# Edits to a minibinder against 6-phosphogluconolactonase

The target is 6-phosphogluconolactonase from Endopterygota.

Target sequence: MTTIVVNDEQELVTKLASKIEKIANDAIENRGKFYVGFSAEEAAKDYTEKLTKAFGSEDFVFDLLLLGMGPDGHTCSLFPGHPLLDETKLKVAPITDSPKFPPERITLTFPTINKARNCLFAICGSSKADMIKRILKDNDDSVPARRVKPHSGSLYWVLDQHSAKNL

Starting binder sequence: MKIYEVFLKEDGEEKKIMVIDFDSGDILLFLDYGYDKEPVYPLIVLAVKYFLAINNEDSSPERIKREAEELEKFIEENFSVN

Co-folded model of the target and the binder:
Amino acid sequence: MTTIVVNDEQELVTKLASKIEKIANDAIENRGKFYVGFSAEEAAKDYTEKLTKAFGSEDFVFDLLLLGMGPDGHTCSLFPGHPLLDETKLKVAPITDSPKFPPERITLTFPTINKARNCLFAICGSSKADMIKRILKDNDDSVPARRVKPHSGSLYWVLDQHSAKNL
Amino acid sequence: MKIYEVFLKEDGEEKKIMVIDFDSGDILLFLDYGYDKEPVYPLIVLAVKYFLAINNEDSSPERIKREAEELEKFIEENFSVN
């Protein structure tokens, strides 16, 4: 796990774009392709169909997942205390009782997230600072975002100074 | 529902390089050997800016709309769309 702290959001954009380009070049050199998911907090309906079509098979592995995180520590639509945190088989799953609007969503699951070759959390803003401390300093394993642990891949946390202020 | 399929022309072929769902903010990016870095790098920068805007709790609806429109404009000016 690597943690990177930059001064502001503009530097975060630059750092992320440079990192994405480096990972892309490595993936293309080694595997001829580079597949990235940017998973917002609100997953789209029909995401499974889009992924299957884009990858050409249901056995898909992202070269990079760019992940957000809510102030409650959720990532994708995997919320604290939700039964989907325990999903071990489905690659994407519907959720109908999301505590954040809209209540009906499609989410990547931990099996899919943890198969990724690179997971990168891109976090900015002071509203995230308490949760970042819980994840990175207090090692709170109850937090959904902390359960992102790529099996054979790399994990990055890229923060601005505001989201990192309690570290 | 606003789904864009973005294509890059290479050697007389159109290759799908991106799918963006502007309702959800989800983006898929597909690059292969020999991709044209000149228009693709600014595309990645704008996609990252949009992603950060929709994932920041302090973003105004106006900021999110502006970032989406800037990304859409760049795509329409530099790439083929479906």
């Amino acid at each position: 796990m690597t943690t990177i702290v930059v001064n502001d959001e503009q530097e975060l954009v630059t750092k992320l774009a440079s990192k994405i380009e480096k990972i892309a070049n490595d993936a293309i050199e080694n595997r001829g392709k580079f597949y990235v998911g940017f998973s917002a907090e609100e997953a789209a309906k029909d995401y499974t169909e889009k992924l299957t079509k884009a990858f050409g098979s249901e056995d898909f592995v992202f070269d990079l997942l760019l992940l957000g995180m809510g102030p409650d520590g959720h990532t994708c639509s995997l919320f604290p205390g939700h039964p989907l945190l325990d999903e071990t088989k489905l690659k994407v799953a519907p959720i109908t009782d999301s505590p954040k609007f809209p209540p009906e969503r499609i989410t990547l699951t931990f099996p899919t997230i943890n198969k990724a070759r690179n997971c990168l959390f891109a976090i900015c803003g002071s509203s995230k600072a308490d949760m970042i401390k819980r994840i990175l300093k207090d090692n709170d394993d109850s937090v959904p975002a902390r359960r992102v642990k790529p099996h054979s891949g790399s994990l990055y946390w890229v923060l601005d100074q505001h989201s990192a202020k309690n570290l | 529902m606003k789904i864009y399929e973005v294509f890059l022309k290479e050697d007389g072929e159109e290759k799908k390089i991106m799918v963006i769902d502007f309702d959800s903010g989800d983006i898929l990016l597909f690059l292969d050997y020999g991709y044209d870095k000149e228009p693709v790098y600014p595309l990645i920068v704008l996609a990252v800016k949009y992603f950060l805007a929709i994932n920041n709790e302090d973003s105004s609806p106006e900021r999110i709309k502006r970032e989406a429109e800037e990304l859409e404009k760049f795509i329409e000016e530099n790439f083929s769309v479906n």

Structures and outcomes alike are computed, not measured: each edit is judged by how a structure prediction model rates the interface with it and without it.

## Isoleucine 44 to methionine

The first variant changes one residue on the binder's first helix, isoleucine 44 to methionine. It is predicted to be neutral, so the starting design remains the best design so far. Ile44 rests against the target's Ala17 and Ile20. Met44 keeps the contact with Ile20 but loses the one with Ala17. Both side chains are greasy and similar in size, which probably explains why so little changes.

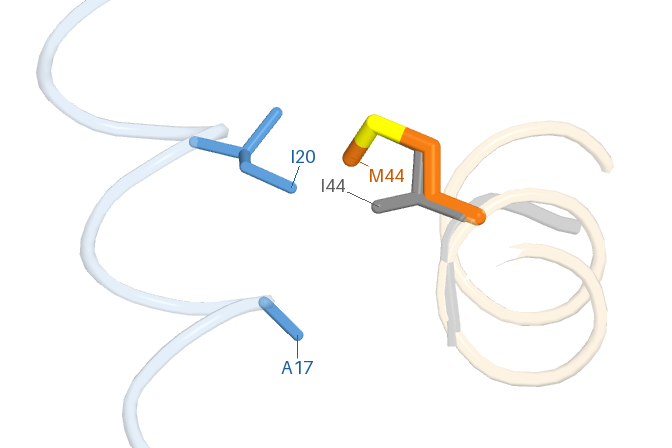
Close-up of isoleucine 44 to methionine, with the old side chain in gray, the new one in orange and the target's Ala17 and Ile20 in blue. Only one of the repeated predictions is pictured each time, with dashes for its possible hydrogen bonds; only those that persist from model to model count as bonds in the text.

## Glutamate 5 to aspartate

Here glutamate 5, on the binder's first strand, becomes aspartate. The edit comes out ahead in the prediction and is carried forward. The contacts don't explain why: neither Glu5 nor Asp5 holds a steady contact with the target in these models. The charge is unchanged and the side chain is only one carbon shorter.

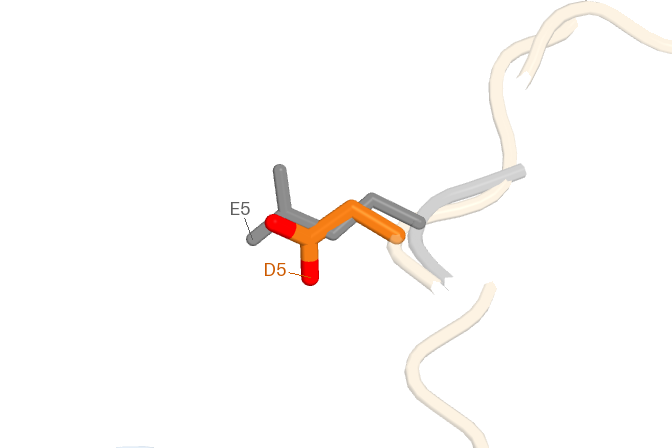
Close-up of glutamate 5 to aspartate, with no target residue close enough to be drawn.

## Phenylalanine 30 to serine

This variant swaps a large aromatic for a small polar residue on the binder's third strand: phenylalanine 30 to serine. The prediction calls it neutral, and the best design so far stays as it was. Phe30 lies against the target's Tyr35 and Ala54. Ser30 still touches Tyr35, and meets Phe55 instead of Ala54. The aromatic ring seems to contribute little here, since losing it costs almost nothing.

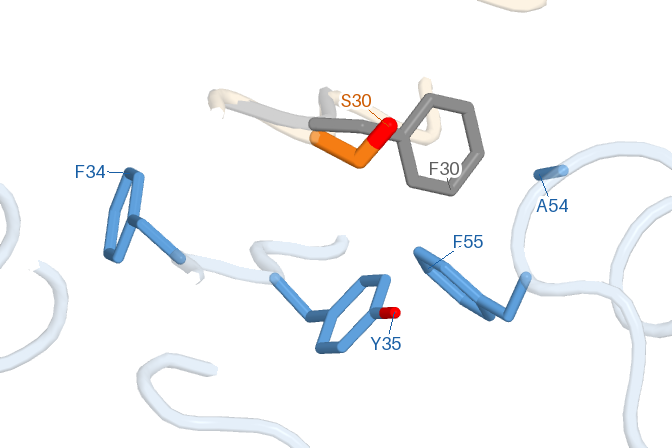
Close-up of phenylalanine 30 to serine, with the target's Phe34, Tyr35, Ala54 and Phe55.

## Leucine 28 to phenylalanine, aspartate 32 to leucine, asparagine 55 to glutamine, asparagine 56 to proline

Four edits arrive together: leucine 28 to phenylalanine on the third strand, aspartate 32 to leucine in the loop after it, asparagine 55 to glutamine at the end of the first helix, and asparagine 56 to proline just beyond. Together they are predicted to be strongly deleterious, and none is kept.

Leu28 sits against the target's Lys50, Leu51 and Phe62; Phe28 gives up Lys50 and reaches Gly37 and Tyr47. At position 32, both the old and new side chains make only glancing contacts. The backbone of Asn55 hydrogen-bonds to the target's Lys128, a bond missing with Gln55, and Pro56 loses Asn56's contact with Cys124. Elsewhere, Ser24, Asp26 and Ile44 each lose a contact. The damage probably reflects this broad loss, but nothing here shows which edit is to blame.

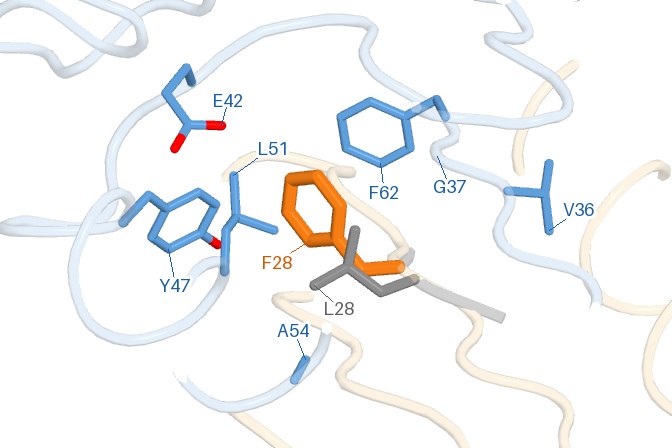
Close-up of leucine 28 to phenylalanine, with the target's Val36, Gly37, Glu42, Tyr47, Leu51, Ala54 and Phe62.

## Serine 24 to aspartate, aspartate 26 to valine, isoleucine 27 to methionine, alanine 47 to glycine

The next set combines serine 24 to aspartate in a loop, aspartate 26 to valine and isoleucine 27 to methionine on the third strand, and alanine 47 to glycine on the first helix. As a group they are predicted to be very harmful, so the best design so far is unchanged.

The side chain of Asp26 hydrogen-bonds to the backbone of the target's Ala40 and Ala44. Val26 keeps only the contact with Tyr47, because its side chain cannot hydrogen-bond; that is a likely part of the loss, though not an isolated one. Asp24 trades a contact with Ala44 for passing ones with Glu42 and Ala43. Met27 keeps both its backbone pairing and its contact with the target's Phe38, while Gly47 has only a weak hold on that same phenylalanine.

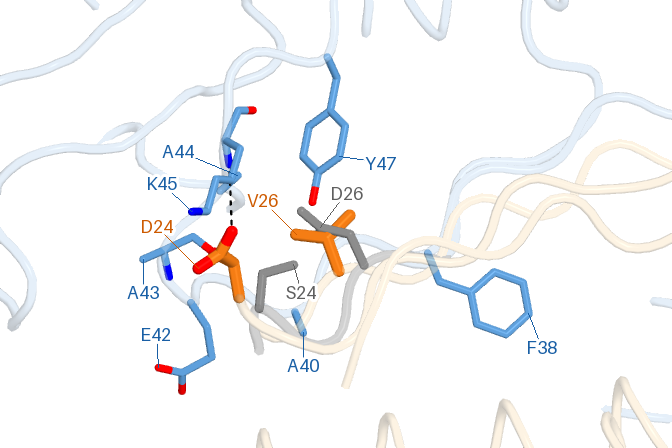
Close-up of aspartate 26 to valine and serine 24 to aspartate, with the target's Phe38, Ala40, Glu42, Ala43, Ala44, Lys45 and Tyr47.

## Valine 19 to methionine, aspartate 21 to leucine, tyrosine 41 to proline, alanine 47 to methionine

This variant makes two edits on the second strand, valine 19 to methionine and aspartate 21 to leucine, and two on the first helix, tyrosine 41 to proline and alanine 47 to methionine. The combination is predicted to be deleterious and is dropped.

Asp21 forms a salt bridge with the target's Lys50. Leu21 cannot, having no charge, and this may account for some of the loss. Tyr41 lies against Ala17 and Glu21 of the target, while Pro41 touches nothing steadily. Met19 and Met47 keep the contacts of the residues they replace, with Lys50 and Phe38 respectively. With four edits at once, the share of each stays unknown.

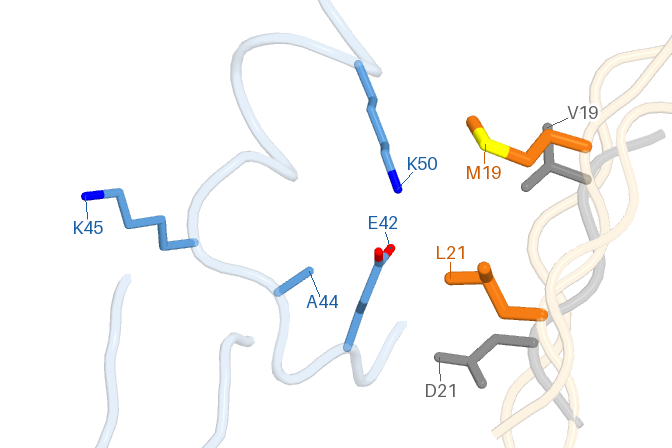
Close-up of aspartate 21 to leucine and valine 19 to methionine, with the target's Glu42, Ala44, Lys45 and Lys50.

## Aspartate 26 to asparagine, phenylalanine 30 to serine, tyrosine 33 to proline, phenylalanine 51 to tryptophan

Four more edits are made together: aspartate 26 to asparagine and phenylalanine 30 to serine on the third strand, tyrosine 33 to proline in the following loop, and phenylalanine 51 to tryptophan on the first helix. The set is predicted to be beneficial, and all four are carried forward.

Phe51 fills a pocket formed by the target's Phe38, Leu66 and Leu67. Trp51 keeps those contacts, adds Ala122, and its side chain hydrogen-bonds to the backbone of Ser39. A larger aromatic that can also hydrogen-bond plausibly suits this spot, but the gain belongs to the set. Asn26 still hydrogen-bonds to the target's backbone, now at Ala40 and Glu42. Pro33 keeps Ile28 and adds Gly32, and the neighbouring Asp32 gains a salt bridge with Lys33. Ser30 was neutral when tried alone.

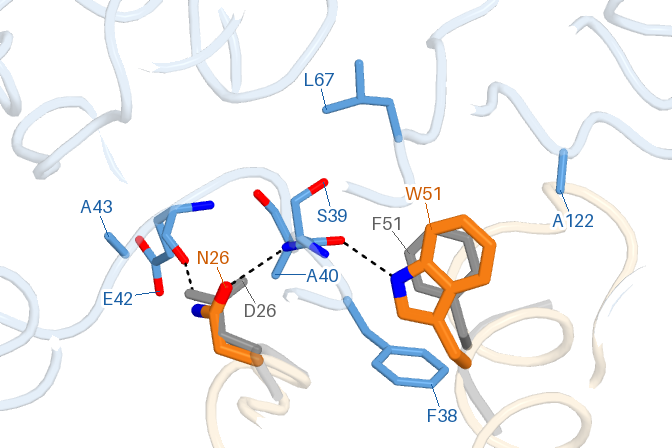
Close-up of phenylalanine 51 to tryptophan and aspartate 26 to asparagine, with the target's Phe38, Ser39, Ala40, Glu42, Ala43, Leu67 and Ala122.

## Tyrosine 41 to asparagine

On the first helix, tyrosine 41 becomes asparagine. The edit is predicted to make no real difference, and the tyrosine stays. Tyr41 touches the target's Ala17 and Glu21, whereas Asn41 only grazes Glu21. The tyrosine's contacts therefore seem to carry little weight.

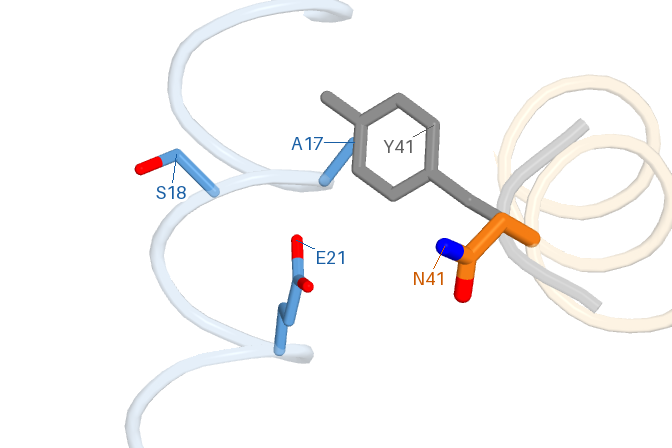
Close-up of tyrosine 41 to asparagine, with the target's Ala17, Ser18 and Glu21.

## Valine 19 to isoleucine

A single edit on the second strand turns valine 19 into isoleucine. It is predicted to be helpful, and the best design so far now includes it. Val19 rests on the target's Lys50; Ile19 does too, and also reaches Tyr47. Nearby, the binder's Ile3 gains contacts with Asp46 and Tyr47. One extra carbon on a greasy side chain probably lets it cover more of this patch.

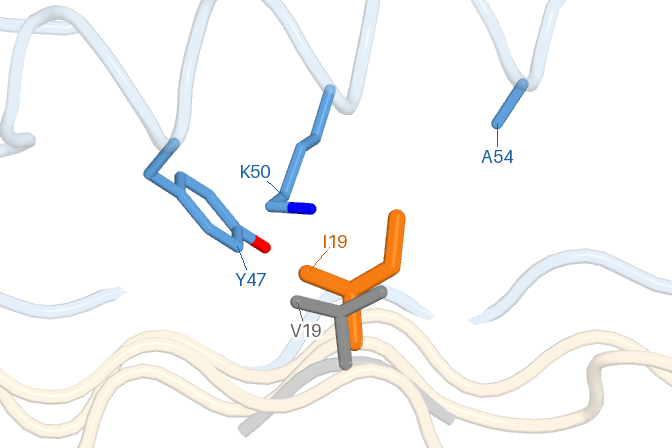
Close-up of valine 19 to isoleucine, with the target's Tyr47, Lys50 and Ala54.

## Alanine 47 to serine

This variant changes alanine 47, on the first helix, to serine. The prediction is neutral, and the alanine is kept. Both residues sit against the target's Phe38. Serine is nearly as small as alanine, which likely explains why it fits without cost.

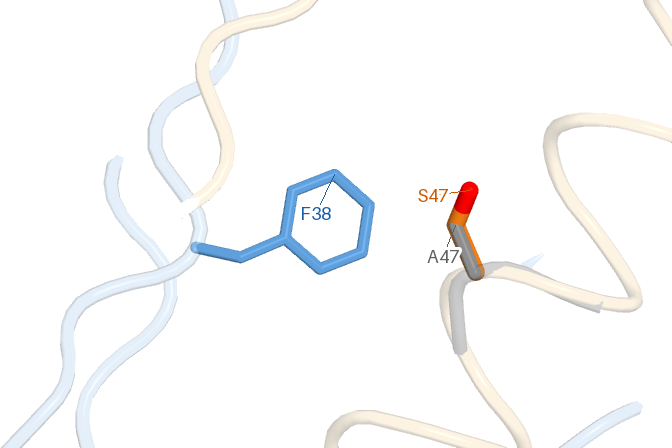
Close-up of alanine 47 to serine, with the target's Phe38.

## Aspartate 32 to phenylalanine

In the loop after the third strand, aspartate 32 is replaced by phenylalanine. This too comes out neutral, leaving the best design so far in place. Asp32 forms a salt bridge with the target's Lys33; Phe32 loses it and makes only a slight contact with Ile28. The salt bridge looks dispensable in the prediction, perhaps because charge pairs at a water-exposed edge often add little.

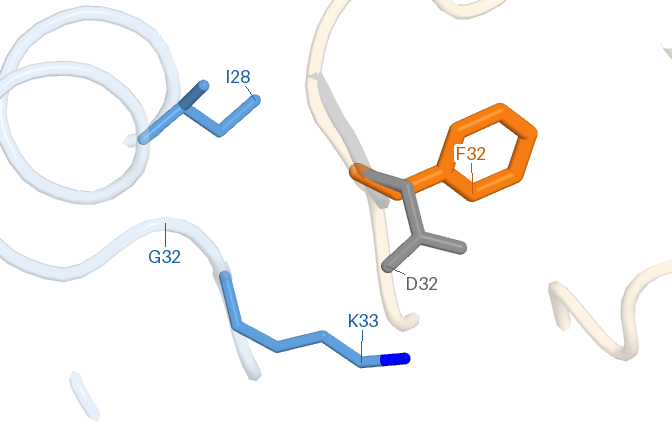
Close-up of aspartate 32 to phenylalanine, with the target's Ile28, Gly32 and Lys33.

## Proline 39 to lysine

Proline 39, on the first helix, becomes lysine. The edit is predicted to be harmless but no improvement, so it is not adopted. Neither residue has a steady contact with the target, which fits the lack of effect.

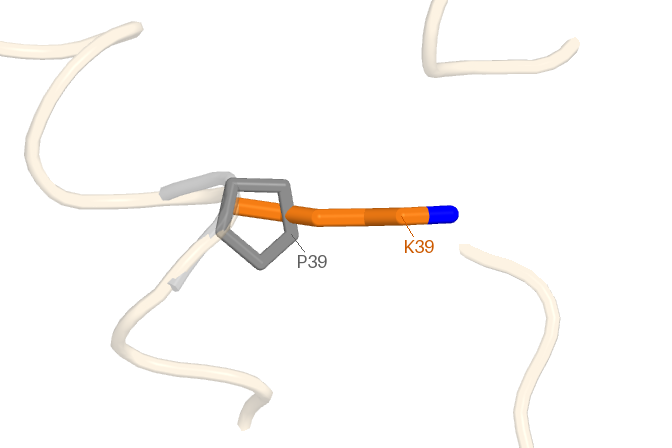
Close-up of proline 39 to lysine, with no target residue close enough to be drawn.

## Isoleucine 27 to valine, aspartate 32 to tryptophan, tyrosine 41 to lysine, leucine 52 to asparagine

This set pairs isoleucine 27 to valine on the third strand and aspartate 32 to tryptophan in the loop with tyrosine 41 to lysine and leucine 52 to asparagine on the first helix. Overall it is predicted to be neutral, and none of the four is carried forward.

Leu52 nestles against the target's Leu12, Val13 and Leu16. Asn52 keeps only Val13 of these, but hydrogen-bonds to Glu9. Lys41 swaps tyrosine's contacts for a salt bridge with Glu21, a sensible pairing of opposite charges. Val27 preserves every contact of Ile27, and Trp32 loses the salt bridge with Lys33. Gains and losses may cancel, so the result does not show that each edit is harmless alone.

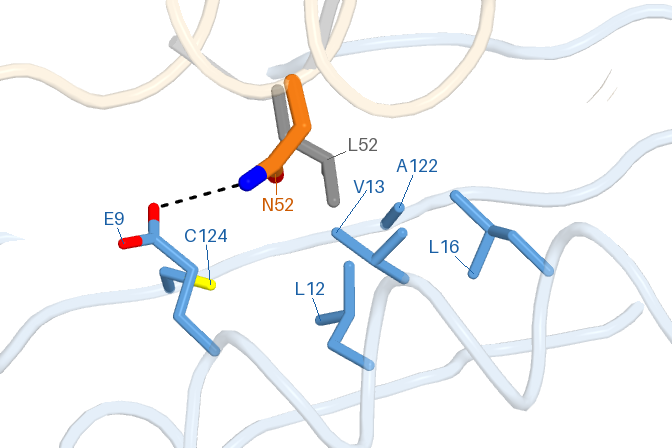
Close-up of leucine 52 to asparagine, with the target's Glu9, Leu12, Val13, Leu16, Ala122 and Cys124.

## Asparagine 55 to histidine

At the end of the first helix, asparagine 55 becomes histidine. The prediction sees no meaningful change, and asparagine remains. Asn55 has only loose contacts with the target's Ser39, Gly68 and Lys128. His55 looks better on paper: its side chain hydrogen-bonds to the backbone of Ser39, it rests on Gly68, and its own backbone bonds to Lys128. The contacts don't explain why this brings no gain.

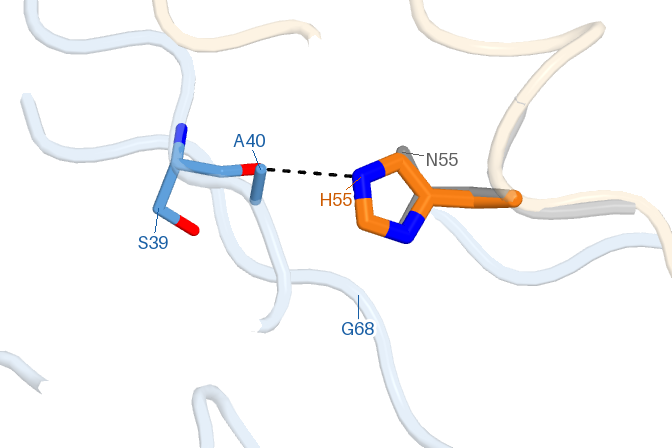
Close-up of asparagine 55 to histidine, with the target's Ser39, Ala40 and Gly68.

## Tryptophan 51 to glutamine

This variant replaces tryptophan 51 on the first helix with glutamine. It falls far behind in the prediction, and the tryptophan is retained. Trp51 touches the target's Phe38, Leu66, Leu67 and Ala122 and hydrogen-bonds to the backbone of Ser39; Gln51 keeps only Phe38. A polar, non-aromatic side chain is probably a poor match for so greasy a pocket. As the only edit, it isolates how much the model relies on tryptophan over glutamine here.

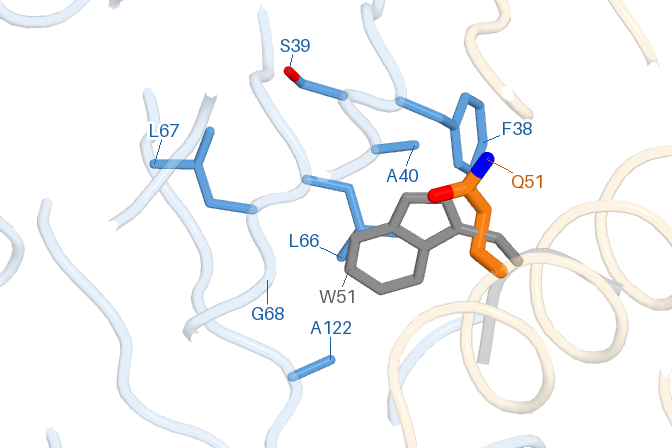
Close-up of tryptophan 51 to glutamine, with the target's Phe38, Ser39, Ala40, Leu66, Leu67, Gly68 and Ala122.

## Glutamate 57 to proline

In the loop after the first helix, glutamate 57 becomes proline. It is predicted to be neutral and is not carried forward. Glu57 touches the target's Pro71 and Lys128, while Pro57 keeps only Lys128. Glutamate's negative charge seems to matter little here.

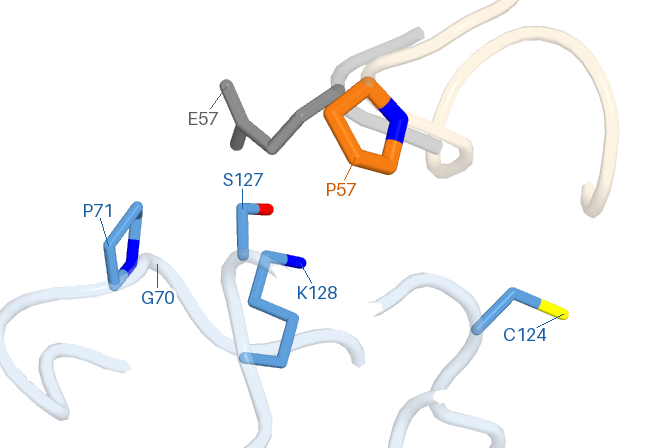
Close-up of glutamate 57 to proline, with the target's Gly70, Pro71, Cys124, Ser127 and Lys128.

## The overall best design

The overall best is the design that gained isoleucine 19. It differs from the start by Asp5, Ile19, Asn26, Ser30, Pro33 and Trp51, and is predicted to be far better than the starting design.

Final binder sequence: MKIYDVFLKEDGEEKKIMIIDFDSGNILLSLDPGYDKEPVYPLIVLAVKYWLAINNEDSSPERIKREAEELEKFIEENFSVN

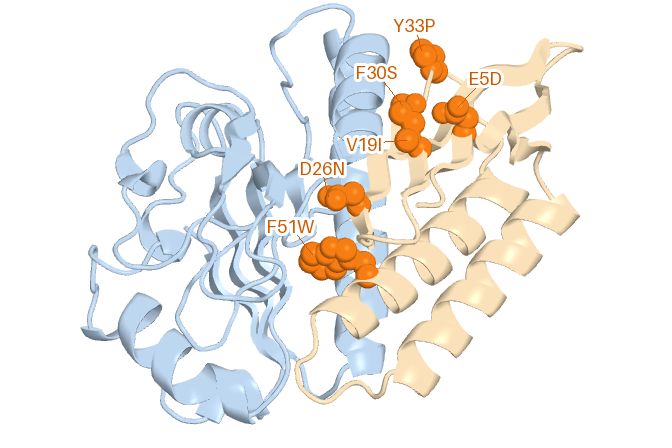
The whole final complex, with the target in pale blue, the binder in pale orange and the side chains that differ from the start as orange spheres.

## What this target wants from a binder

The predictions most clearly favor a large aromatic at binder position 51, facing the target's Phe38, Leu66, Leu67 and Ala122. Tryptophan serves well, and glutamine is to be avoided.

Around the target's Tyr47 and Lys50, they favor isoleucine at position 19. Aspartate at position 5 also helps, and in the final model it forms a salt bridge with Lys50. Losing the negative charge at position 21 is a suspected risk, seen only among other edits.

Position 26 appears to want a side chain that can hydrogen-bond to the target's backbone near Ala40: asparagine belongs to a helpful set, valine to a harmful one. At position 47, small residues are the safer choice, since serine alone is harmless while glycine and methionine appear only in harmful sets.

Positions 30, 32, 41, 44, 55 and 57 each tolerate at least one single change, so they offer room for other design goals. The backbone pairing of Ile27, Leu29 and Leu31 with the target's Phe34, Val36 and Phe38 runs through the final model and seems worth preserving, though no variant tests it directly.